# Mutating an antibody Fv against HD_1828

The target was the UPF0125 protein HD_1828 from Haemophilus ducreyi.

Target sequence: MVSESSQIVVEIIYAYPDQYFLKKISLDQPTTIQNVILQSGILAKYTEIDLRINKVGIFSRPAKLTDYVAHGDRIEIYRPLVADPKEIRRKRAAEQAQKA

Starting Fv, with heavy (HC) and light (LC) chains each numbered sequentially: VH: EVQLLESGGGLVQPGGSLRLSCAASGFTFDDYIMNWVRQAPGKGLEWVSSIHPILDRTYYADSVKGRFTISRDNSKNTLYLQMNSLRAEDTAVYYCAGVIFESNSKVWGQGTTVTVSS VL: DIQMTQSPSSLSASVGDRVTITCRSSQRIGNRLNWYQQKPGKAPKLLIFVDGNLQSGVPSRFRGSGSETDFTLTISGLQPEDSATYYCQQTYDYPVTFGGGTKVEIK

In silico complex, binder last:
Amino acid sequence: MVSESSQIVVEIIYAYPDQYFLKKISLDQPTTIQNVILQSGILAKYTEIDLRINKVGIFSRPAKLTDYVAHGDRIEIYRPLVADPKEIRRKRAAEQAQKA
Amino acid sequence: EVQLLESGGGLVQPGGSLRLSCAASGFTFDDYIMNWVRQAPGKGLEWVSSIHPILDRTYYADSVKGRFTISRDNSKNTLYLQMNSLRAEDTAVYYCAGVIFESNSKVWGQGTTVTVSS
Amino acid sequence: DIQMTQSPSSLSASVGDRVTITCRSSQRIGNRLNWYQQKPGKAPKLLIFVDGNLQSGVPSRFRGSGSETDFTLTISGLQPEDSATYYCQQTYDYPVTFGGGTKVEIK
Repeated sequence: MVSESSQIVVEIIYAYPDQYFLKKISLDQPTTIQNVILQSGILAKYTEIDLRINKVGIFSRPAKLTDYVAHGDRIEIYRPLVADPKEIRRKRAAEQAQKA
Repeated sequence: EVQLLESGGGLVQPGGSLRLSCAASGFTFDDYIMNWVRQAPGKGLEWVSSIHPILDRTYYADSVKGRFTISRDNSKNTLYLQMNSLRAEDTAVYYCAGVIFESNSKVWGQGTTVTVSS
Repeated sequence: DIQMTQSPSSLSASVGDRVTITCRSSQRIGNRLNWYQQKPGKAPKLLIFVDGNLQSGVPSRFRGSGSETDFTLTISGLQPEDSATYYCQQTYDYPVTFGGGTKVEIK
């Protein structure tokens, strides 16, 4: 049973092109992204998720499993990154040029 | 009964524009990932675009990126595809398709034909 | 992008035959592969979805198997109504991609 007035409410989502899992979770204390994921039940449903491999974010920004969530956050677990070496080199070259 | 019905196809000159509509009925449209898939005459299926109900994201095939815009109006249970700067290779039957969560069941419309010709 | 290579491009078989269609992805896609049947002038029909699951209302003679990069659609006991073009589709990542199709004809 969810306690009402002091809770942090967050969402967790994991999405493939043709399917997604979405759950709202009420928290009664400061909670890390990792612990939100563990409480959600998503790992039992999607056994392919491995938090050592799958990256996470909040509102499409990269985040760490040790980051604390805030009220209204939407935590996204990403599918494993499919690296394209040409795109990675292009992105890094652009970032280096911006610093110069 | 779950149904998708496309409309808005027709004959258009290269460089022209069309707006396709897909009317949905018999299900809760708001929760579905919606897609456009096309098929050129005598050819295979090609995914064109998707719109996600929760992530507020749109996705496009490289062949249409920058020219086509997918959108949805949940109040009208309608999916749209705005097609600009049309080319001959855009000639196809355009299908609207929705994806039901958990079961991966898919609903397809009957398609609407777009012909891009001088 | 994830390319889906389907083979053969066409085949001809008799009623009652066992027919096998293969689909190979250029990357590992887990079990995120669908199979569609399409008859001329009609929209595609989902047969098999994620992890070889049979769509409701599809005859049990259709079976999907495989994982990661190598997938197979098998039709055991081919029927006249199975004359169609079959497509695989990966749904692991964008852009969503289809195989080139396999046309199945009845002799």

All structures and binding effects described here were predicted by computation, and none was measured.

## 1. LC Y94→L

The design carrying LC Y94→L was predicted to bind far more weakly than the template, meaning the best design so far, here the starting Fv. The tyrosine had rested against target P17, whereas the leucine design could not be placed confidently. Aromatic faces pair well with proline rings, which a branched leucine may have been unable to imitate.

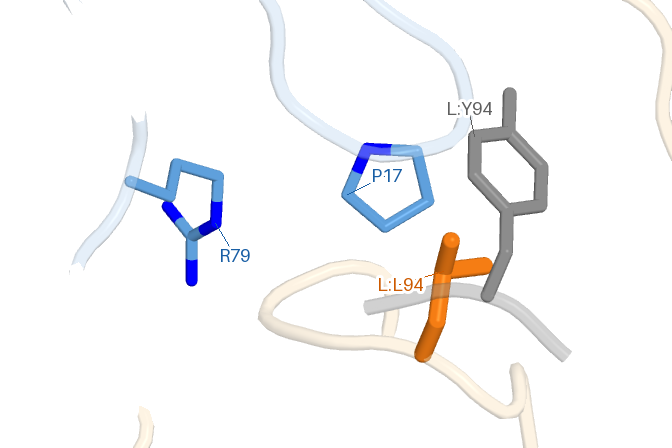
LC Y94→L beside target P17 and R79, with the old side chain gray, the new one orange and target residues blue. These views use one predicted model apiece and draw its polar contacts as dashes; only those that persist from model to model count as bonds in the text.

## 2. HC I54→G

For HC I54→G, predicted affinity fell below the template's. Isoleucine had nestled among target I13, Y20 and L22, with a backbone hydrogen bond to target R74. Glycine gave no reliable pose, plausibly because it removed nonpolar surface and loosened the loop.

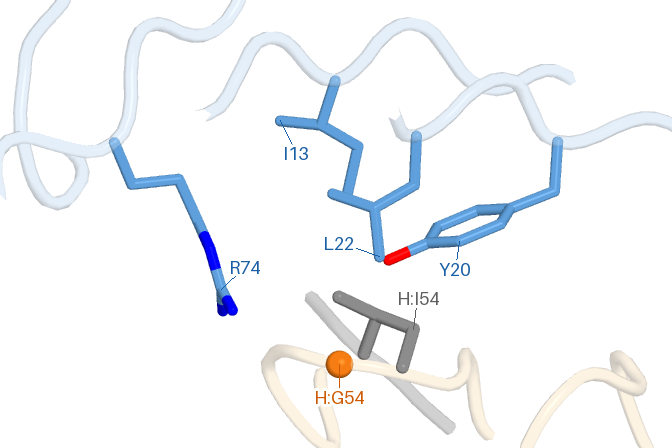
HC I54→G with target I13, Y20, L22 and R74.

## 3. HC N104→T and LC N34→H

HC N104→T with LC N34→H amounted to a neutral change in predicted binding, and neither was kept. Threonine leaned on target Q19, which asparagine had only grazed, and histidine preserved the hydrogen bond to target D18. LC R32 switched its salt bridge from target E48 to D18, so contacts were rearranged without evident gain.

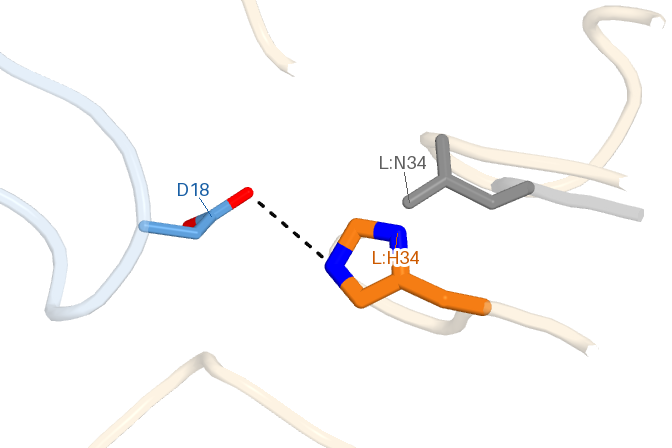
LC N34→H beside target D18.

## 4. HC R57→L

In the HC R57→L design, modelled binding was weaker than in the template. Arginine had formed a salt bridge with target E76 and a hydrogen bond to target S60. A leucine side chain can supply neither, which may explain why no dependable pose emerged.

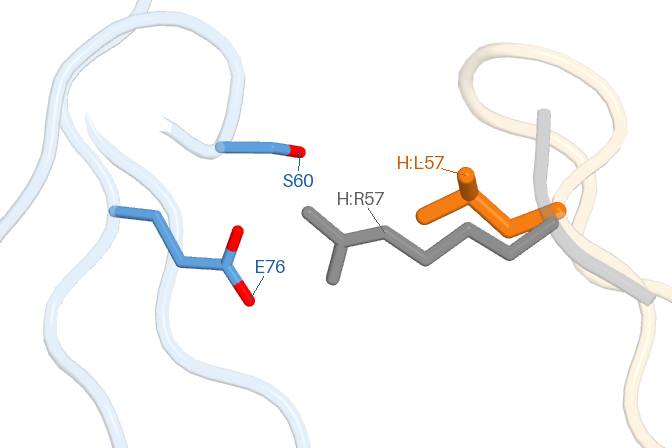
HC R57→L laid onto the earlier pose, with target S60 and E76.

## 5. LC Y92→K and LC Y94→N

Once LC Y92→K and LC Y94→N were made, binding was expected to decrease sharply relative to the template. LC Y92 had lain against target Y16, with a backbone hydrogen bond to target R79, while LC Y94 had covered target P17. The new arrangement was uncertain. Losing aromatic surface probably hurt, but the mutations' shares could not be separated.

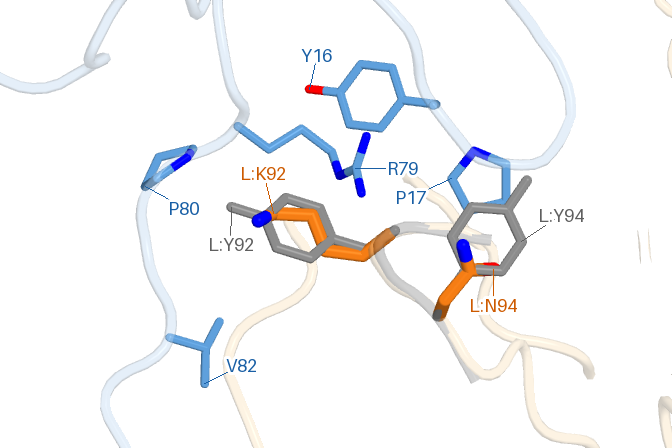
LC Y92→K and Y94→N laid onto the earlier pose, with target Y16, P17, R79, P80 and V82.

## 6. HC F101→P

With HC F101→P introduced, predicted affinity rose, and this design became the template. Proline contacted target Y20 as phenylalanine had, while LC R32 lost its salt bridge to target E48. These contacts did not explain the gain, though proline may have stiffened the loop in a useful shape.

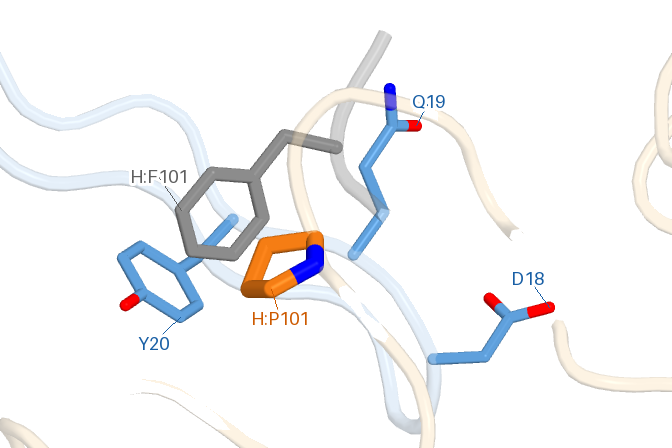
HC F101→P with target D18, Q19 and Y20.

## 7. HC I33→K and HC R57→A

The design combining HC I33→K and HC R57→A was predicted to bind far more weakly than the template. Its position on the target was unresolved. Lysine put a charge where isoleucine had fitted against target D18, Q19 and Y20, and alanine removed the group that had bonded to target S60 and E76. Either could have contributed.

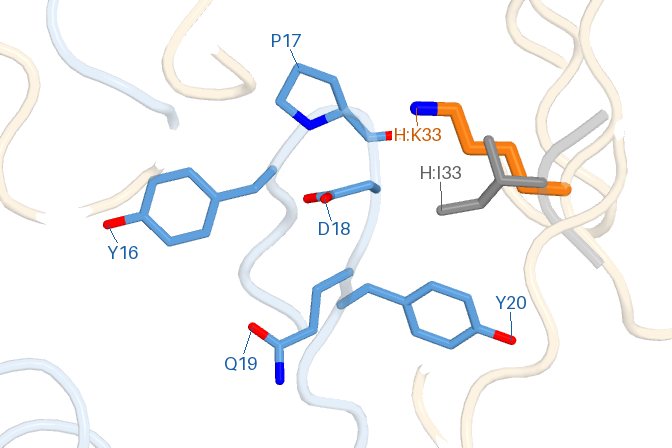
HC I33→K laid onto the earlier pose, with target Y16 through Y20.

## 8. HC H52→I and LC D93→N

For HC H52→I with LC D93→N, computed affinity rose above the template's, and both were carried forward. Isoleucine only brushed target Y20, where histidine had sat closely, and asparagine replaced a salt bridge to target R79 with a hydrogen bond. HC D31 and P53 also lost contact with target Y20, as did HC I33 with target Q19. Such losses left the improvement unexplained, and neither mutation could be credited alone.

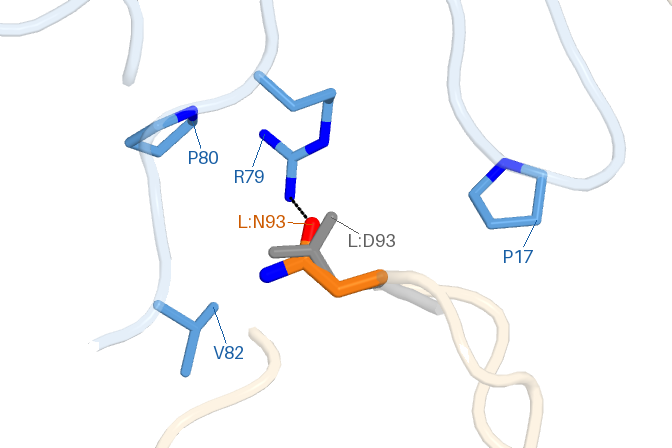
LC D93→N with target P17, R79, P80 and V82.

## 9. LC G52→N

LC G52→N was a neutral change in predicted binding and was not retained. Neither residue engaged the target steadily, consistent with a position outside the interface.

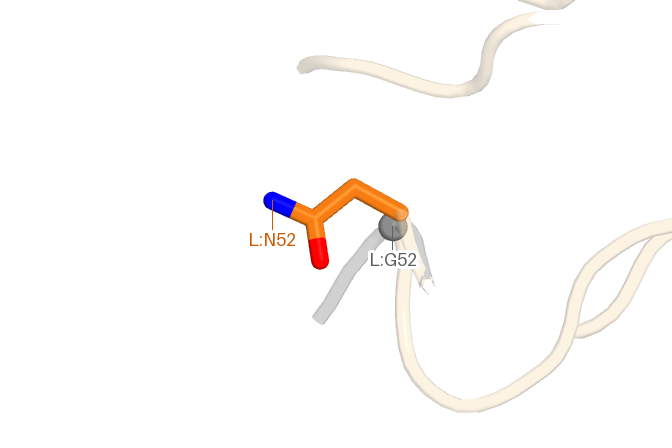
LC G52→N, with no target residue near enough to draw.

## 10. HC V99→I, HC K106→R and LC G30→Y

In the design with HC V99→I, HC K106→R and LC G30→Y, modelled binding was stronger than in the template, which it replaced. Isoleucine maintained the packing against target D18, and arginine the salt bridge to it. Tyrosine reached target E48 from a previously unengaged position.

Elsewhere, HC I54 regained contact with target I13, and LC N93 moved its hydrogen bond from target R79 to the backbone of target P80. Added contact surface may have helped, although no mutation was tested alone.

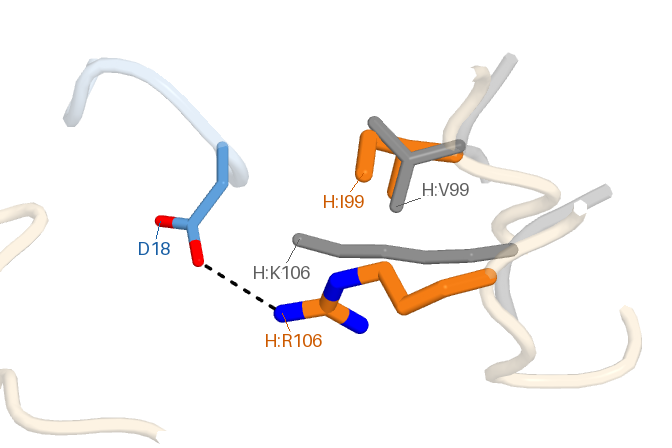
HC V99→I and K106→R beside target D18.

## 11. LC Y94→N

Once LC Y94→N was made by itself, binding was expected to decrease relative to the template. Asparagine still touched target P17, while the hydrogen bond from LC N93 returned from target P80 to R79. Together with the leucine result, this suggested that the target proline was better served by a broad ring than by contact alone.

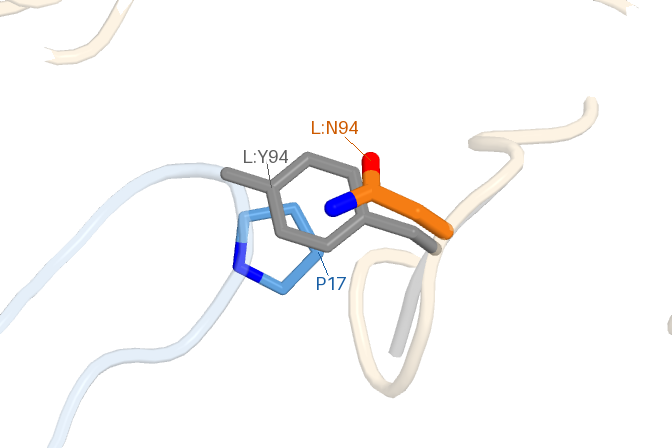
LC Y94→N beside target P17.

## 12. HC R106→H

With HC R106→H introduced, predicted affinity held about steady, and the template kept arginine. Histidine gave up the salt bridge to target D18, and LC Y92 lost contact with target Y16. The bridge therefore seemed dispensable, perhaps because the aspartate had other polar partners in the LC.

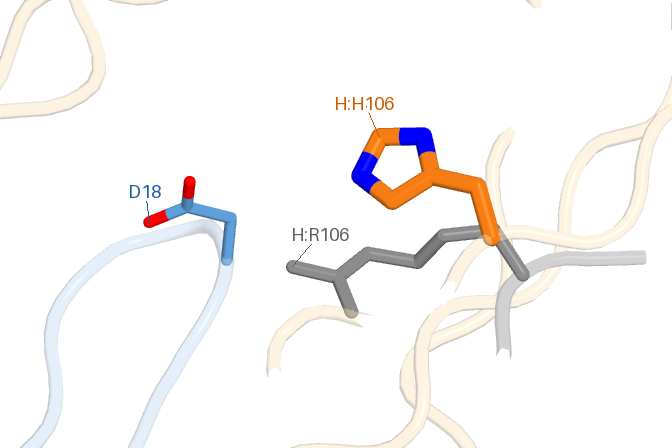
HC R106→H beside target D18.

## 13. HC D31→Q, HC I33→S and HC I99→L

The design carrying HC D31→Q, I33→S and I99→L was predicted to bind more weakly than the template. HC position 31 stayed disengaged, and leucine met target D18 as HC I99 had. The small, polar serine lost HC I33's contact with that aspartate, making it a plausible but unproven cause.

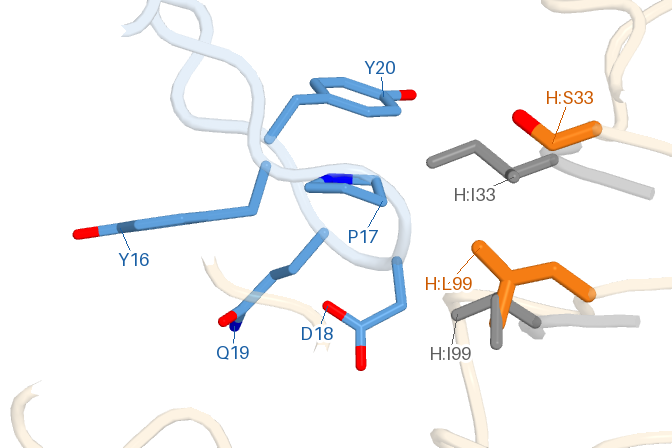
HC I33→S and I99→L with target Y16 through Y20.

## 14. HC I33→F, HC I54→P and HC R57→H

For HC I33→F, I54→P and R57→H together, computed affinity fell below the template's. The pose shifted, and phenylalanine spread across target P17 through Y20. Proline stayed against target I13 and R74 but lost target Y20 and the backbone hydrogen bond to R74.

Histidine touched target S60 and E76, hydrogen bonding to the glutamate in place of the salt bridge, and HC L55 left target I13. Wider contact in one loop apparently did not offset the disruption in another.

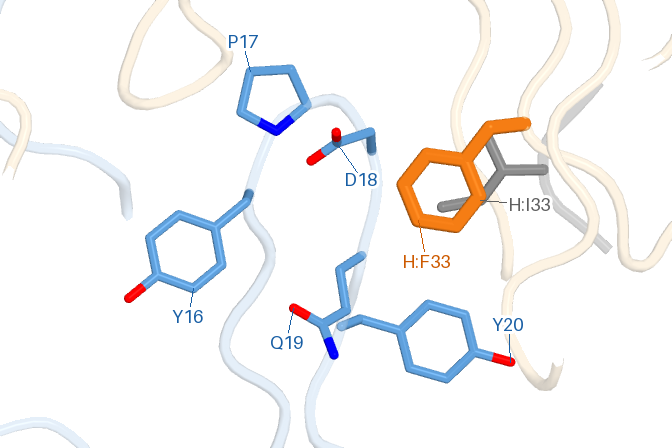
HC I33→F with target Y16 through Y20.

## 15. HC D31→F, HC R57→A and LC Y30→S

HC D31→F, HC R57→A and LC Y30→S amounted to a large setback in predicted binding. Phenylalanine merely skimmed target Y20, alanine abandoned target S60 and E76, and serine no longer reached target E48. HC L55 also lost contact with target E76. Leaving that glutamate unattended fitted the earlier HC R57 results, though the other mutations may have added to the cost.

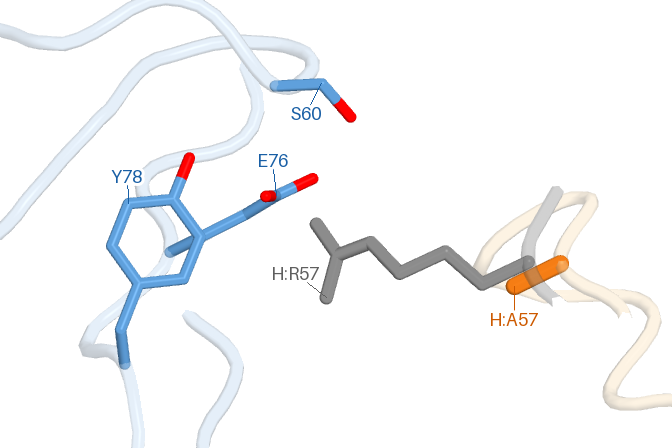
HC R57→A with target S60, E76 and Y78.

## 16. HC L55→Q and HC R57→Q

In the design with HC L55→Q and HC R57→Q, modelled binding was far weaker than in the template. Leucine's packing against target I13 and E76 gave way to a glancing contact with target F59. HC Q57 scarcely reached target S60 and had no charge to pair with target E76. HC I54 lost its backbone hydrogen bond to target R74, although HC P53 regained target Y20. Neutral amides seemed a poor match for this patch of nonpolar surface and negative charge.

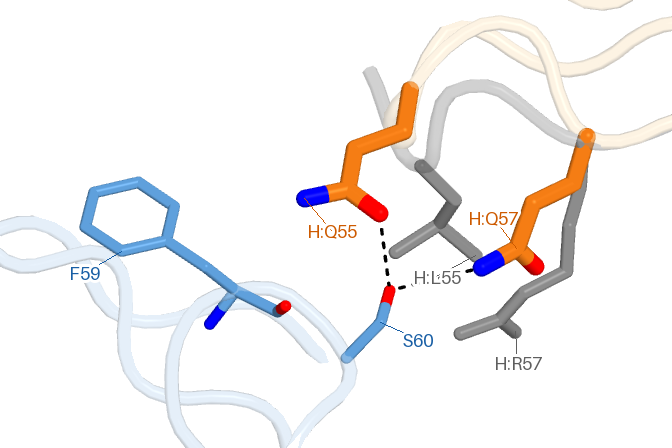
HC L55→Q and R57→Q with target F59 and S60, the old binder laid onto the new pose.

## 17. HC I33→L and HC I54→Y

Once HC I33→L and HC I54→Y were made, binding was expected to decrease greatly relative to the template. Leucine extended its contact beyond target D18 to Q19 and Y20, and HC P53 also met target Y20. Tyrosine kept target Y20 and the backbone hydrogen bond to target R74, but traded packing against target I13 and R74 for L22. The bulky ring may have fitted poorly, though its effect was not isolated.

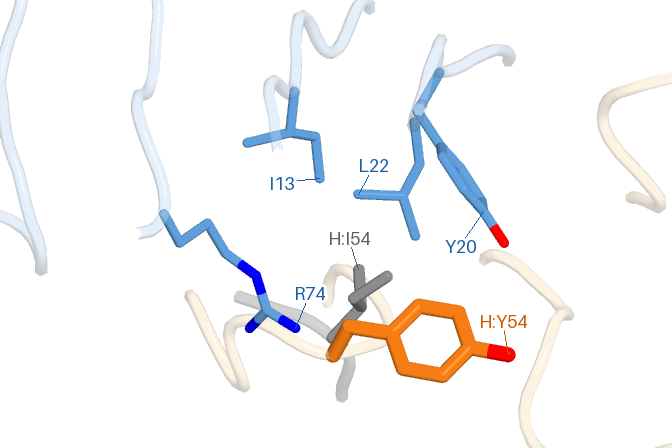
HC I54→Y with target I13, Y20, L22 and R74.

## The resulting Fv and the target's preferences

Design 10 was the best overall, carrying HC H52→I, V99→I, F101→P and K106→R with LC G30→Y and D93→N. It was predicted to bind far better than the starting Fv, with moderate confidence in the modelled interface.

Final sequence: VH: EVQLLESGGGLVQPGGSLRLSCAASGFTFDDYIMNWVRQAPGKGLEWVSSIIPILDRTYYADSVKGRFTISRDNSKNTLYLQMNSLRAEDTAVYYCAGIIPESNSRVWGQGTTVTVSS VL: DIQMTQSPSSLSASVGDRVTITCRSSQRIYNRLNWYQQKPGKAPKLLIFVDGNLQSGVPSRFRGSGSETDFTLTISGLQPEDSATYYCQQTYNYPVTFGGGTKVEIK

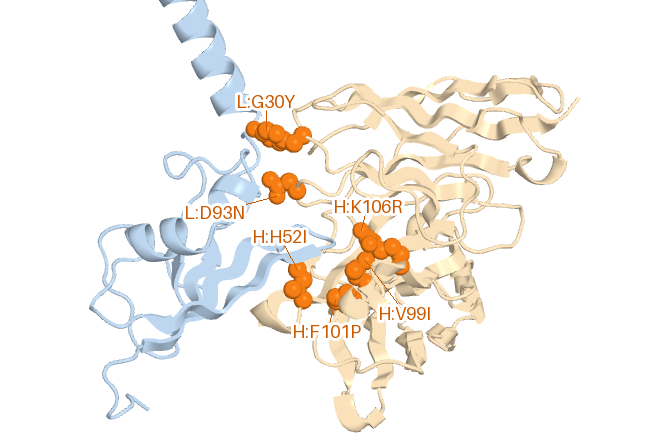
The final complex, with the target pale blue, the binder pale orange and side chains that differ from the start as orange spheres.

The predictions favored branched nonpolar side chains at HC 54 and 55 against target I13, next to an arginine at HC 57 for target E76 and S60. Around target D18, they favored isoleucines at HC 33 and 99, alongside the polar partners LC R32, N34 and T91. Tyrosine suited LC 94 over target P17, and probably LC 92 and 30 near target Y16 and E48. Proline was preferred to phenylalanine at HC 101, and HC I52 with LC N93 was favored as a pair. Among these preferences, only those at HC 54, 57 and 101 and LC 94 rested on single mutations.

The predictions argued against replacing HC R57, removing the ring at LC 94 or shrinking HC I54 to glycine, and, less directly, against other substitutions at HC 33, 54 and 55. They did not reward every salt bridge or added contact: the bridge from HC 106 was expendable, while every design that replaced HC R57 was predicted to bind more weakly.